# Designing a Minibinder for Rubrerythrin

The target is rubrerythrin from Syntrophomonadaceae, possibly a single domain of it.

Target sequence: MSSYEVSPQLISKIERIIDHDFEAMSLLAEVSEDIRDPTVRALITDIIGDEYGHVRFFTLLLASVTTIPVKTKMNEEYSVNLEEDNI

Starting binder sequence: SVSEELVRKFEEAYERLFGRPLTEKYKKILRKLARVSLDLFREFVDFLVDDAEDVAEKLRKMIEEGLAEKVFKILEEAFEKGDKELLKELLQ

Predicted starting complex, target first:
């Protein structure tokens, strides 16, 4: 019940969501460049901030469900270990 | 520049977390975002650089201990509230 199996299809969907979030943010930034009203620009910035929250969520979800070994017991002083994903 | 430094820091943290490099497309998007609001972009980068790896490892350990539903609920609450401070509490 508590075990969580991660399929390649689920990983791919999460990665696609992150990619879409980046595309949305890119378009929002372009819209912001064309708008002179500082109140509207601030609203667009707030929307980008919400999208940052979405990227944080899906990034943490993806990282937490991958099988990448992290050497936390030996690596308390480091997070510099760049050993590859075993995907 | 400050924005290029932040993009590089994001790239390094992303590579540590996922084991693959950012694309040039993403780097261009990040540069646009820095121009919208450098302060907001810095906050975004700082979380990934400083906190995300440790938070993800704690969440992963909870999943391995059979607490996956709790992890999902924590992430869902943080998503709904946009509250990165809730996620950082896992480090405290």
């Amino acid at each position: 019940m508590s075990s969580y199996e991660v399929s390649p299809q689920l990983i791919s969907k999460i990665e696609r969501i992150i990619d879409h979030d980046f595309e949305a943010m890119s378009l929002l930034a372009e819209v912001s460049e064309d708008i002179r009203d500082p109140t509207v620009r601030a609203l667009i910035t707030d929307i980008i901030g919400d999208e940052y929250g979405h990227v944080r969520f899906f990034t943490l979800l993806l990282a937490s469900v991958t099988t990448i070994p992290v050497k936390t017991k030996m690596n308390e002083e480091y997070s510099v270990n760049l050993e590859e994903d075993n995907i | 520049s400050v924005s290029e430094e932040l993009v590089r820091k994001f790239e390094e943290a992303y590579e540590r977390l996922f084991g693959r490099p950012l694309t040039e497309k993403y780097k261009k998007i990040l540069r646009k975002l820095a121009r919208v609001s450098l302060d907001l972009f810095r906050e975004f980068v700082d979380f990934l650089v400083d906190d995300a790896e440790d938070v993800a490892e704690k969440l992963r350990k909870m999943i391995e201990e059979g607490l996956a539903e709790k992890v999902f609920k924590i992430l869902e609450e943080a998503f709904e509230k946009g509250d990165k401070e809730l996620l950082k509490e896992l480090l405290q």

All structures and binding effects described here come from computation, not from experiment.

## Candidate 1

Problem: What does L40T, in binder helix 3, do to the starting design, our first baseline?

Solution: The predicted effect is neutral, and the baseline stays. Leucine lies against target G49 and Y52, while the shorter threonine reaches only Y52. The contact with G49 appears dispensable.

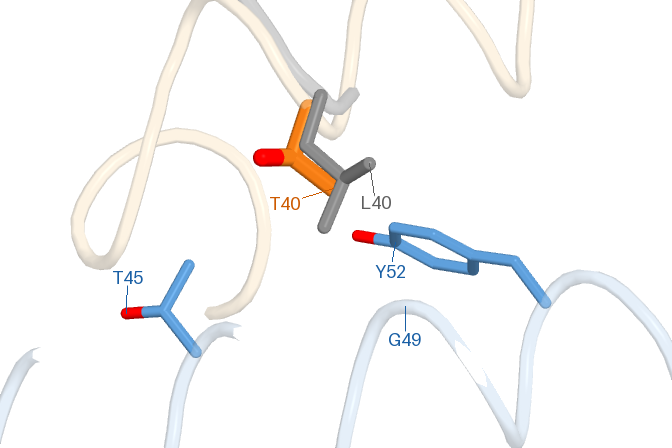
L40T near target T45, G49 and Y52, with the old binder overlaid on the new pose (old side chain gray, new one orange, target residues blue). Only one of the repeated predictions is pictured each time, with dashes for its possible hydrogen bonds; the discussion ignores those that don't recur across predictions.

## Candidate 2

Problem: How does L40Y fare at the same binder position?

Solution: The calculation disfavors it. Tyrosine keeps target G49, trades Y52 for T45 and hydrogen-bonds to D46. But the binder shifts, and its A56, I63 and L87 lose their contacts with target A63, S64 and L60, respectively. Accommodating the large ring probably costs more than the new bond returns.

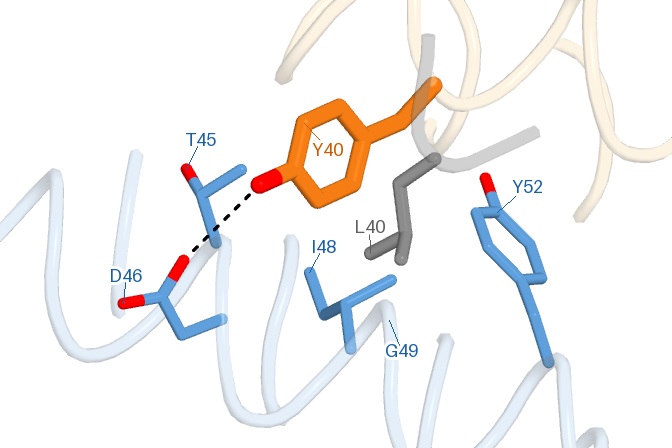
L40Y with target T45, D46, I48, G49 and Y52.

## Candidate 3

Problem: What follows from F18H, L33K and F47Y, in binder helices 1, 2 and 3?

Solution: The predicted effect is strongly negative, and no reliable binding arrangement emerges. In the baseline, F18 covers target T59, L62 and A63; L33 meets M25, I48 and Y52; and F47 rests on R56 and L60. Each change adds polarity to a largely nonpolar contact, a plausible cause, though their shares cannot be separated.

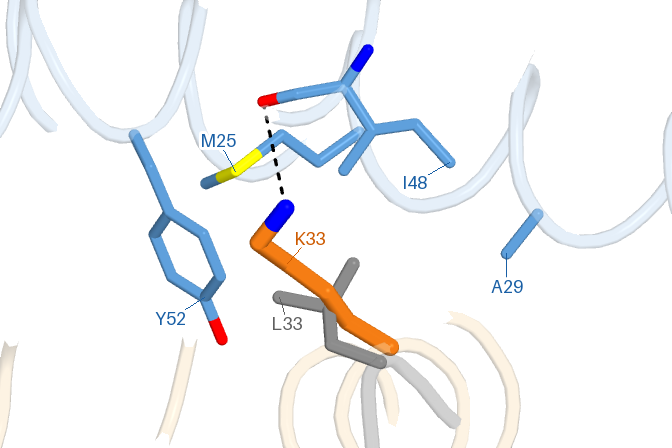
L33K with target M25, A29, I48 and Y52.

## Candidate 4

Problem: How does the binder respond to R16K in helix 1, R20K in the following loop and F41M in helix 3?

Solution: It is far inferior by the score, and its placement becomes uncertain. Before the changes, R16 has no stable target partner, R20 forms a salt bridge with target E15, and F41 only grazes target Y52. The substitutions preserve charge or nonpolar character, so these sparse contacts hardly explain so large a drop.

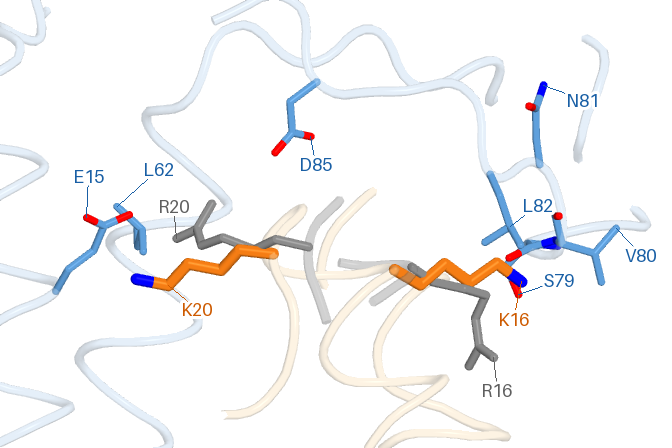
R20K and R16K overlaid on the earlier design's pose, with target residues including E15 and L62.

## Candidate 5

Problem: What is the effect of L17S in binder helix 1?

Solution: The calculation strongly disfavors it and cannot place the binder with confidence. Leucine makes a nonpolar contact with target A63, which small, polar serine is poorly suited to replace. So large an effect suggests that leucine may also support the binder's own fold.

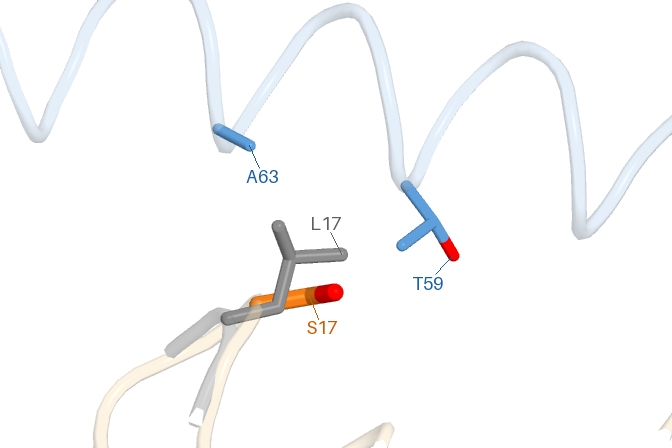
L17S with target T59 and A63.

## Candidate 6

Problem: How do L40Y, A52F and E53Y act together in binder helix 3?

Solution: Their predicted effect is negative. Y40 hydrogen-bonds to target D46 and touches T45, G49 and Y52. Binder F52 covers target T59, L60 and A63, where alanine only brushed L60. Position 53 has no lasting contact either way.

As in candidate 2, the binder moves. It gains contacts with target E33 and Y52, but its L17 leaves A63, F18 leaves L62, and R20 loses its salt bridge to E15. Added bulk seems to displace existing contacts.

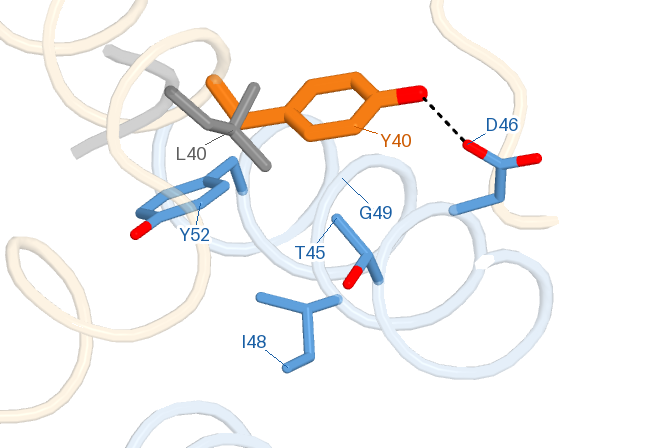
L40Y in this combination, with target T45, D46, I48, G49 and Y52.

## Candidate 7

Problem: What happens with L48F in binder helix 3?

Solution: It is favored by the calculation and becomes the baseline. Leucine scarcely reaches target T59, whereas phenylalanine presses against both T59 and R56. Binder L59 also gains a contact with target S64. The broad ring probably fills space that leucine leaves open, as arginine's long side chain and threonine's methyl group both offer packing surface.

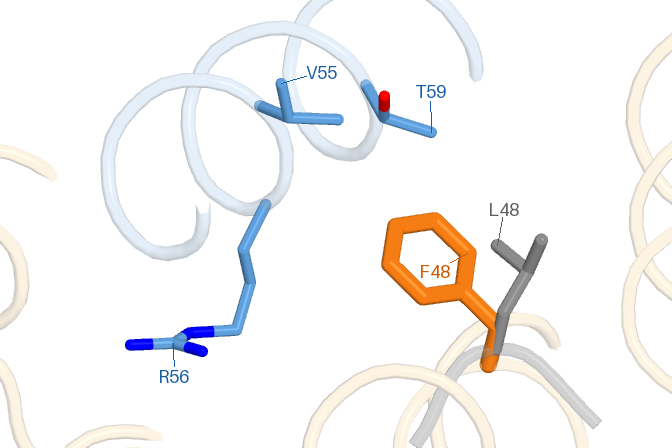
L48F with target V55, R56 and T59.

## Candidate 8

Problem: What does the binder loop change R20K do by itself?

Solution: The score is essentially level, so the baseline keeps arginine. The salt bridge to target E15 dwindles to a glancing contact, suggesting that it contributes little. R20K alone is thus an unlikely explanation for candidate 4, although the baseline now differs.

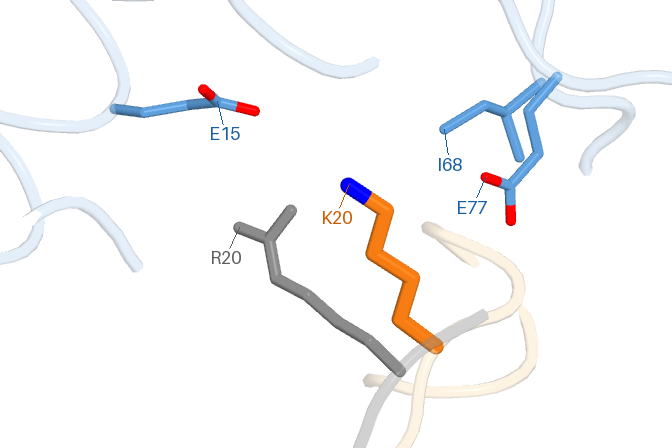
R20K with target E15, I68 and E77.

## Candidate 9

Problem: How does L33V in binder helix 2 combine with E53Y in helix 3?

Solution: The pair is superior by the score, and both changes enter the baseline. Valine retains target I48 and Y52 while exchanging M25 for A29. Binder Y53 reaches target I68, where glutamate had no regular partner. Binder K32, L40 and F41 also settle against target A29, I48 and Y52, respectively. The smaller valine may allow closer seating, but either change could be responsible.

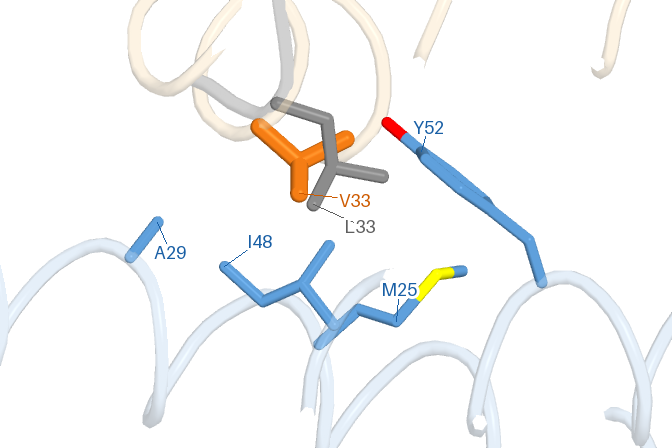
L33V with target M25, A29, I48 and Y52.

## Candidate 10

Problem: What comes of F48Y, A56V and E64K, all in binder helix 3?

Solution: The predicted effect is positive, and all three are carried forward. Y48 replaces phenylalanine's packing against target R56 and T59 with a hydrogen bond to T59. V56 sits against target L60 and A63, which alanine hardly reached. K64 has no persistent contact, and glutamate only skimmed target S2.

Binder R60 also gains a hydrogen bond to the backbone of target A63, and L75 meets L60, while binder L40 and V55 lose contact with I48 and L60. The added hydroxyl and fuller nonpolar packing are both plausible contributors.

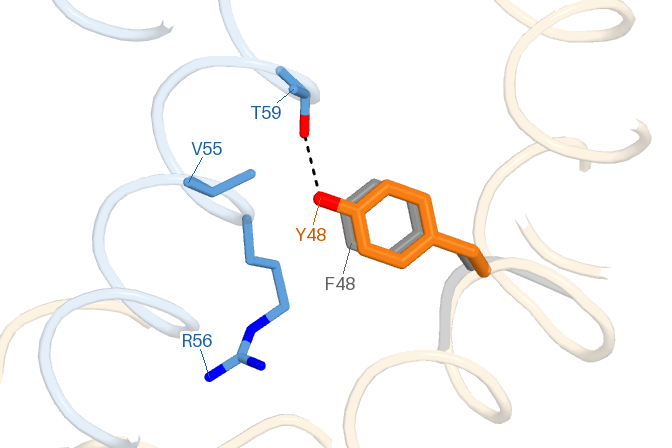
F48Y with target V55, R56 and T59.

## Candidate 11

Problem: What do K32A in binder helix 2 and F44L in helix 3 produce?

Solution: The calculation disfavors them by a wide margin. Lysine hydrogen-bonds to target S26, lies along A29 and forms a salt bridge with E30; alanine keeps just a faint contact with A29. L44 holds target Y52 but loses phenylalanine's contact with V55. Despite some new packing elsewhere, shortening both side chains probably removes too much, and neither can be blamed alone.

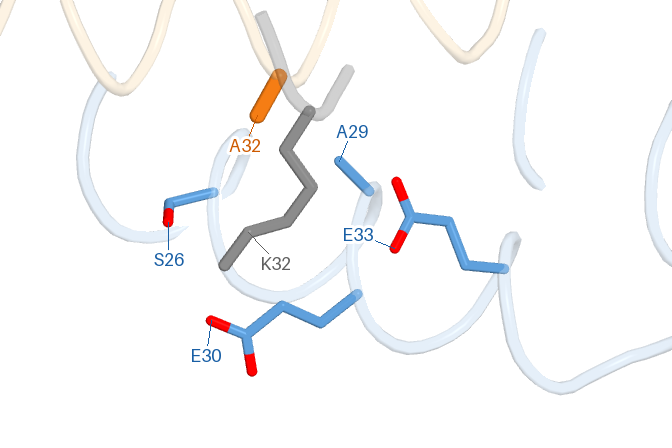
K32A with target S26, A29, E30 and E33.

## Candidate 12

Problem: What results from Y26E, L75V and K84E, in binder helices 2, 4 and 5?

Solution: The candidate is inferior by the score. Y26 hydrogen-bonds to the side chain and backbone of target D19 and rests on F22. Glutamate keeps F22 but puts a negative charge beside D19, and binder K25 loses its salt bridge there. V75 retains target L61 while losing F57 and L60. Repulsion and thinner packing likely outweigh the new salt bridge from binder E84 to target R56.

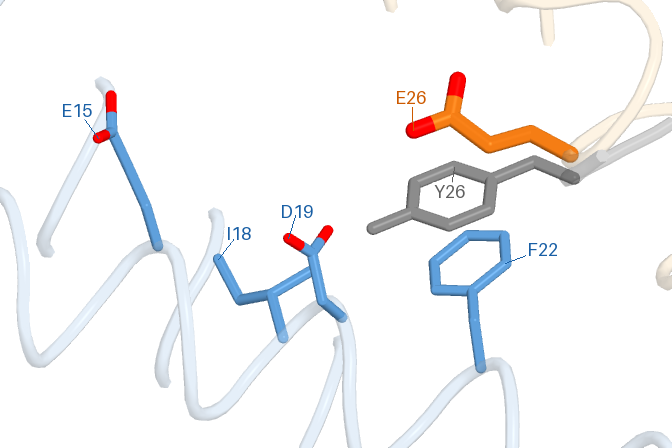
Y26E with target E15, I18, D19 and F22.

## Candidate 13

Problem: How does the binder fare with K25A in helix 2 and I63T in helix 3?

Solution: The predicted effect is negative. K25 forms salt bridges with target D19 and E23, and I63 lies against target S64 and V65. Neither replacement holds a target contact, and the binder shifts. Losing charge pairing at one site and nonpolar bulk at the other could each contribute.

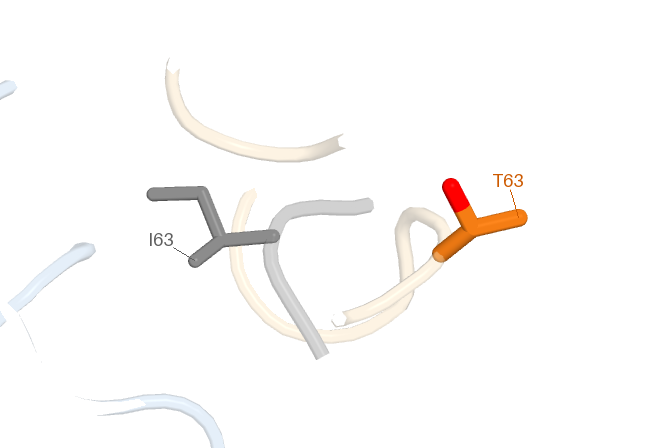
I63T with the old binder overlaid on the new pose and no target residue near enough to draw.

## Candidate 14

Problem: What is the outcome of Y48L and V56A in binder helix 3, with A68S in helix 4?

Solution: They are heavily disfavored by the calculation. Returning to leucine removes the hydrogen bond to target T59, and A56 only brushes L60 and A63. Binder S68 loses alanine's contact with target Y4, as does nearby F72. The result fits a preference for larger side chains at 48 and 56, but A68S may share the cost.

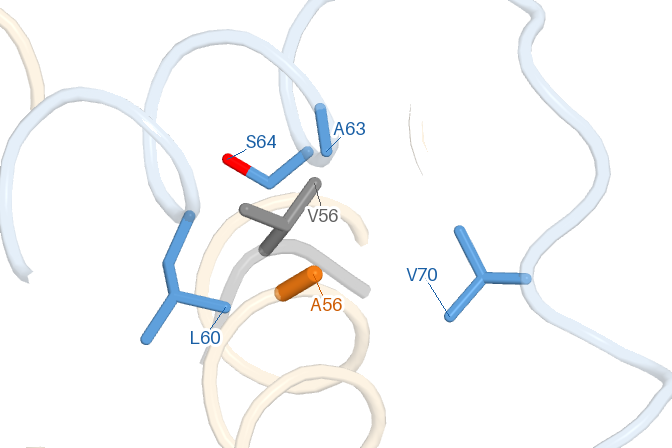
V56A with target L60, A63, S64 and V70, the old binder overlaid on the new pose.

## Candidate 15

Problem: What do R60N and I63M in binder helix 3 do alongside K84W in helix 5?

Solution: The calculation shows no clear preference, so the baseline stands. Position 60 moves its hydrogen bond from the backbone of target A63 to that of S64. M63 keeps target V65 and swaps S64 for Y4. W84 spreads over target G53, R56, F57 and L60, where lysine met only R56. This wider coverage brings no net predicted gain, though opposing effects may cancel.

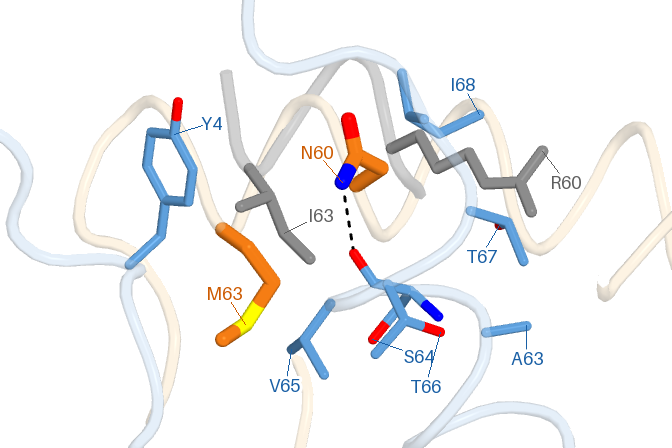
R60N and I63M with target Y4, A63, S64, V65 and I68.

## Candidate 16

Problem: How do V33L in binder helix 2 and Y48Q in helix 3 compare with the baseline?

Solution: They are inferior by the score. L33 adds target M25 to its contacts with I48 and Y52, but neighboring binder K32 stops packing against S26 and A29. Q48 loses tyrosine's hydrogen bond and only grazes target T59. Either the extra bulk at 33 or the missing ring at 48 could matter.

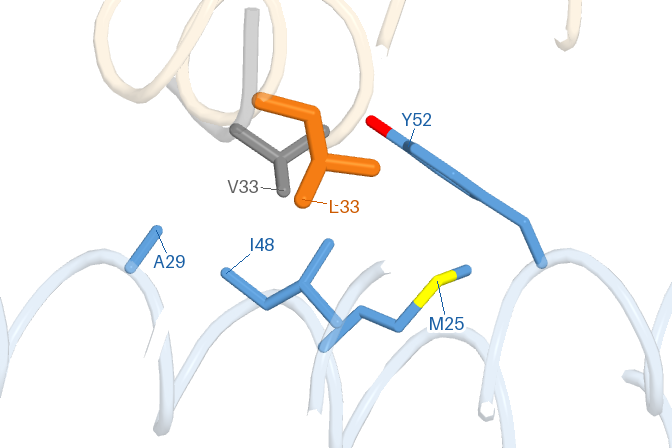
V33L with target M25, A29, I48 and Y52.

## Candidate 17

Problem: What effect do Y26W in binder helix 2 and L87F in helix 5 have?

Solution: The predicted effect is about nil, and neither is adopted. Tryptophan keeps target F22 and a hydrogen bond to D19, loses the backbone bond and adds I18. F87 rests on target L60, which leucine scarcely reached. Position 26 seems to accept another aromatic hydrogen-bond donor.

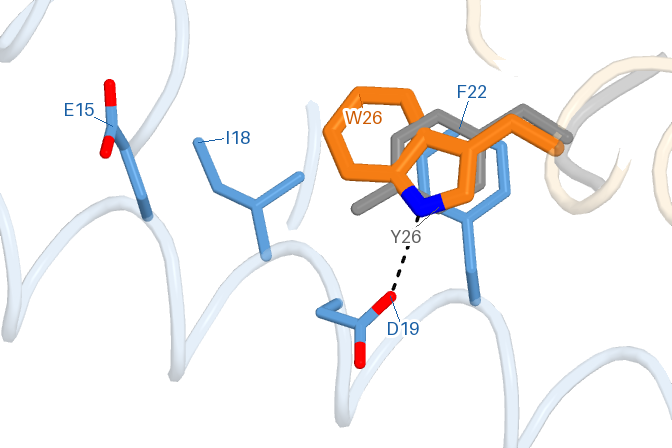
Y26W with target E15, I18, D19 and F22.

## Candidate 18

Problem: What does Y48Q in binder helix 3 do alone?

Solution: Its predicted effect is strongly negative. Glutamine loses the bond to target T59 and merely skims Y52. Contacts rearrange elsewhere, with binder Y26 losing its bond to the target's D19 backbone and K32 its packing on A29 and E30.

Glutamine can hydrogen-bond, so polarity alone seems insufficient. Since phenylalanine also outscores leucine, the rigid ring's size and reach probably matter. Y48Q could account for candidate 16's decline, where V33L may even soften the loss.

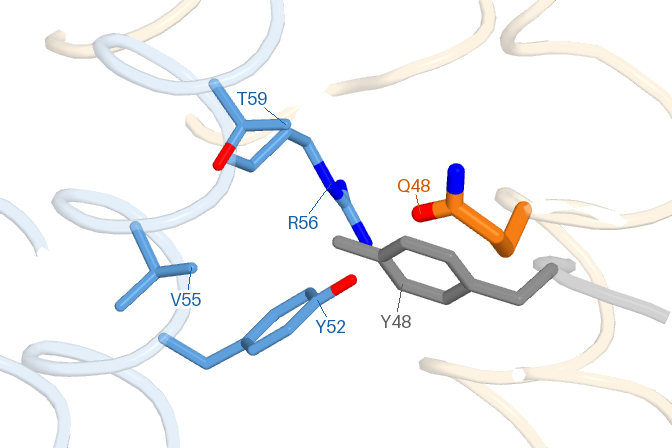
Y48Q with target Y52, V55, R56 and T59.

## What the target wants

The best design is candidate 10, which carries L33V, L48Y, E53Y, A56V and E64K. It is far superior to the start by the score, and its interface is modelled with confidence.

Final binder sequence: SVSEELVRKFEEAYERLFGRPLTEKYKKILRKVARVSLDLFREFVDFYVDDAYDVVEKLRKMIKEGLAEKVFKILEEAFEKGDKELLKELLQ

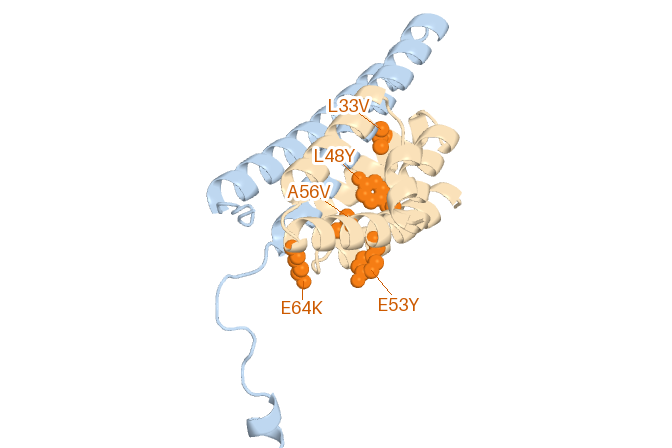
The final complex, with the target pale blue, the binder pale orange and side chains that differ from the start as orange spheres.

The predictions favor an aromatic ring at binder position 48, beside target T59, with tyrosine in the best design. They also favor keeping L17. Single changes support both points, while most other preferences rest on combinations or modelled contacts.

Nonpolar side chains carry much of the computed interface. Binder V33, V36, L40, F41 and F44 cover the patch around target I48 and Y52. Binder F18, F47, V56, F72, L75 and F79 follow the target helix from H54 to A63, and I29 and L30 meet target F22. Near the target's acidic D19, E23 and E30, the predictions favor lysines at binder positions 25 and 32 and an aromatic hydrogen-bond donor at 26.

They disfavor tyrosine at binder position 40, glutamine at 48 and serine at 17. Combined changes also warn against negative charge beside target D19, polar groups in the nonpolar patches, and trimming side chains that already fit.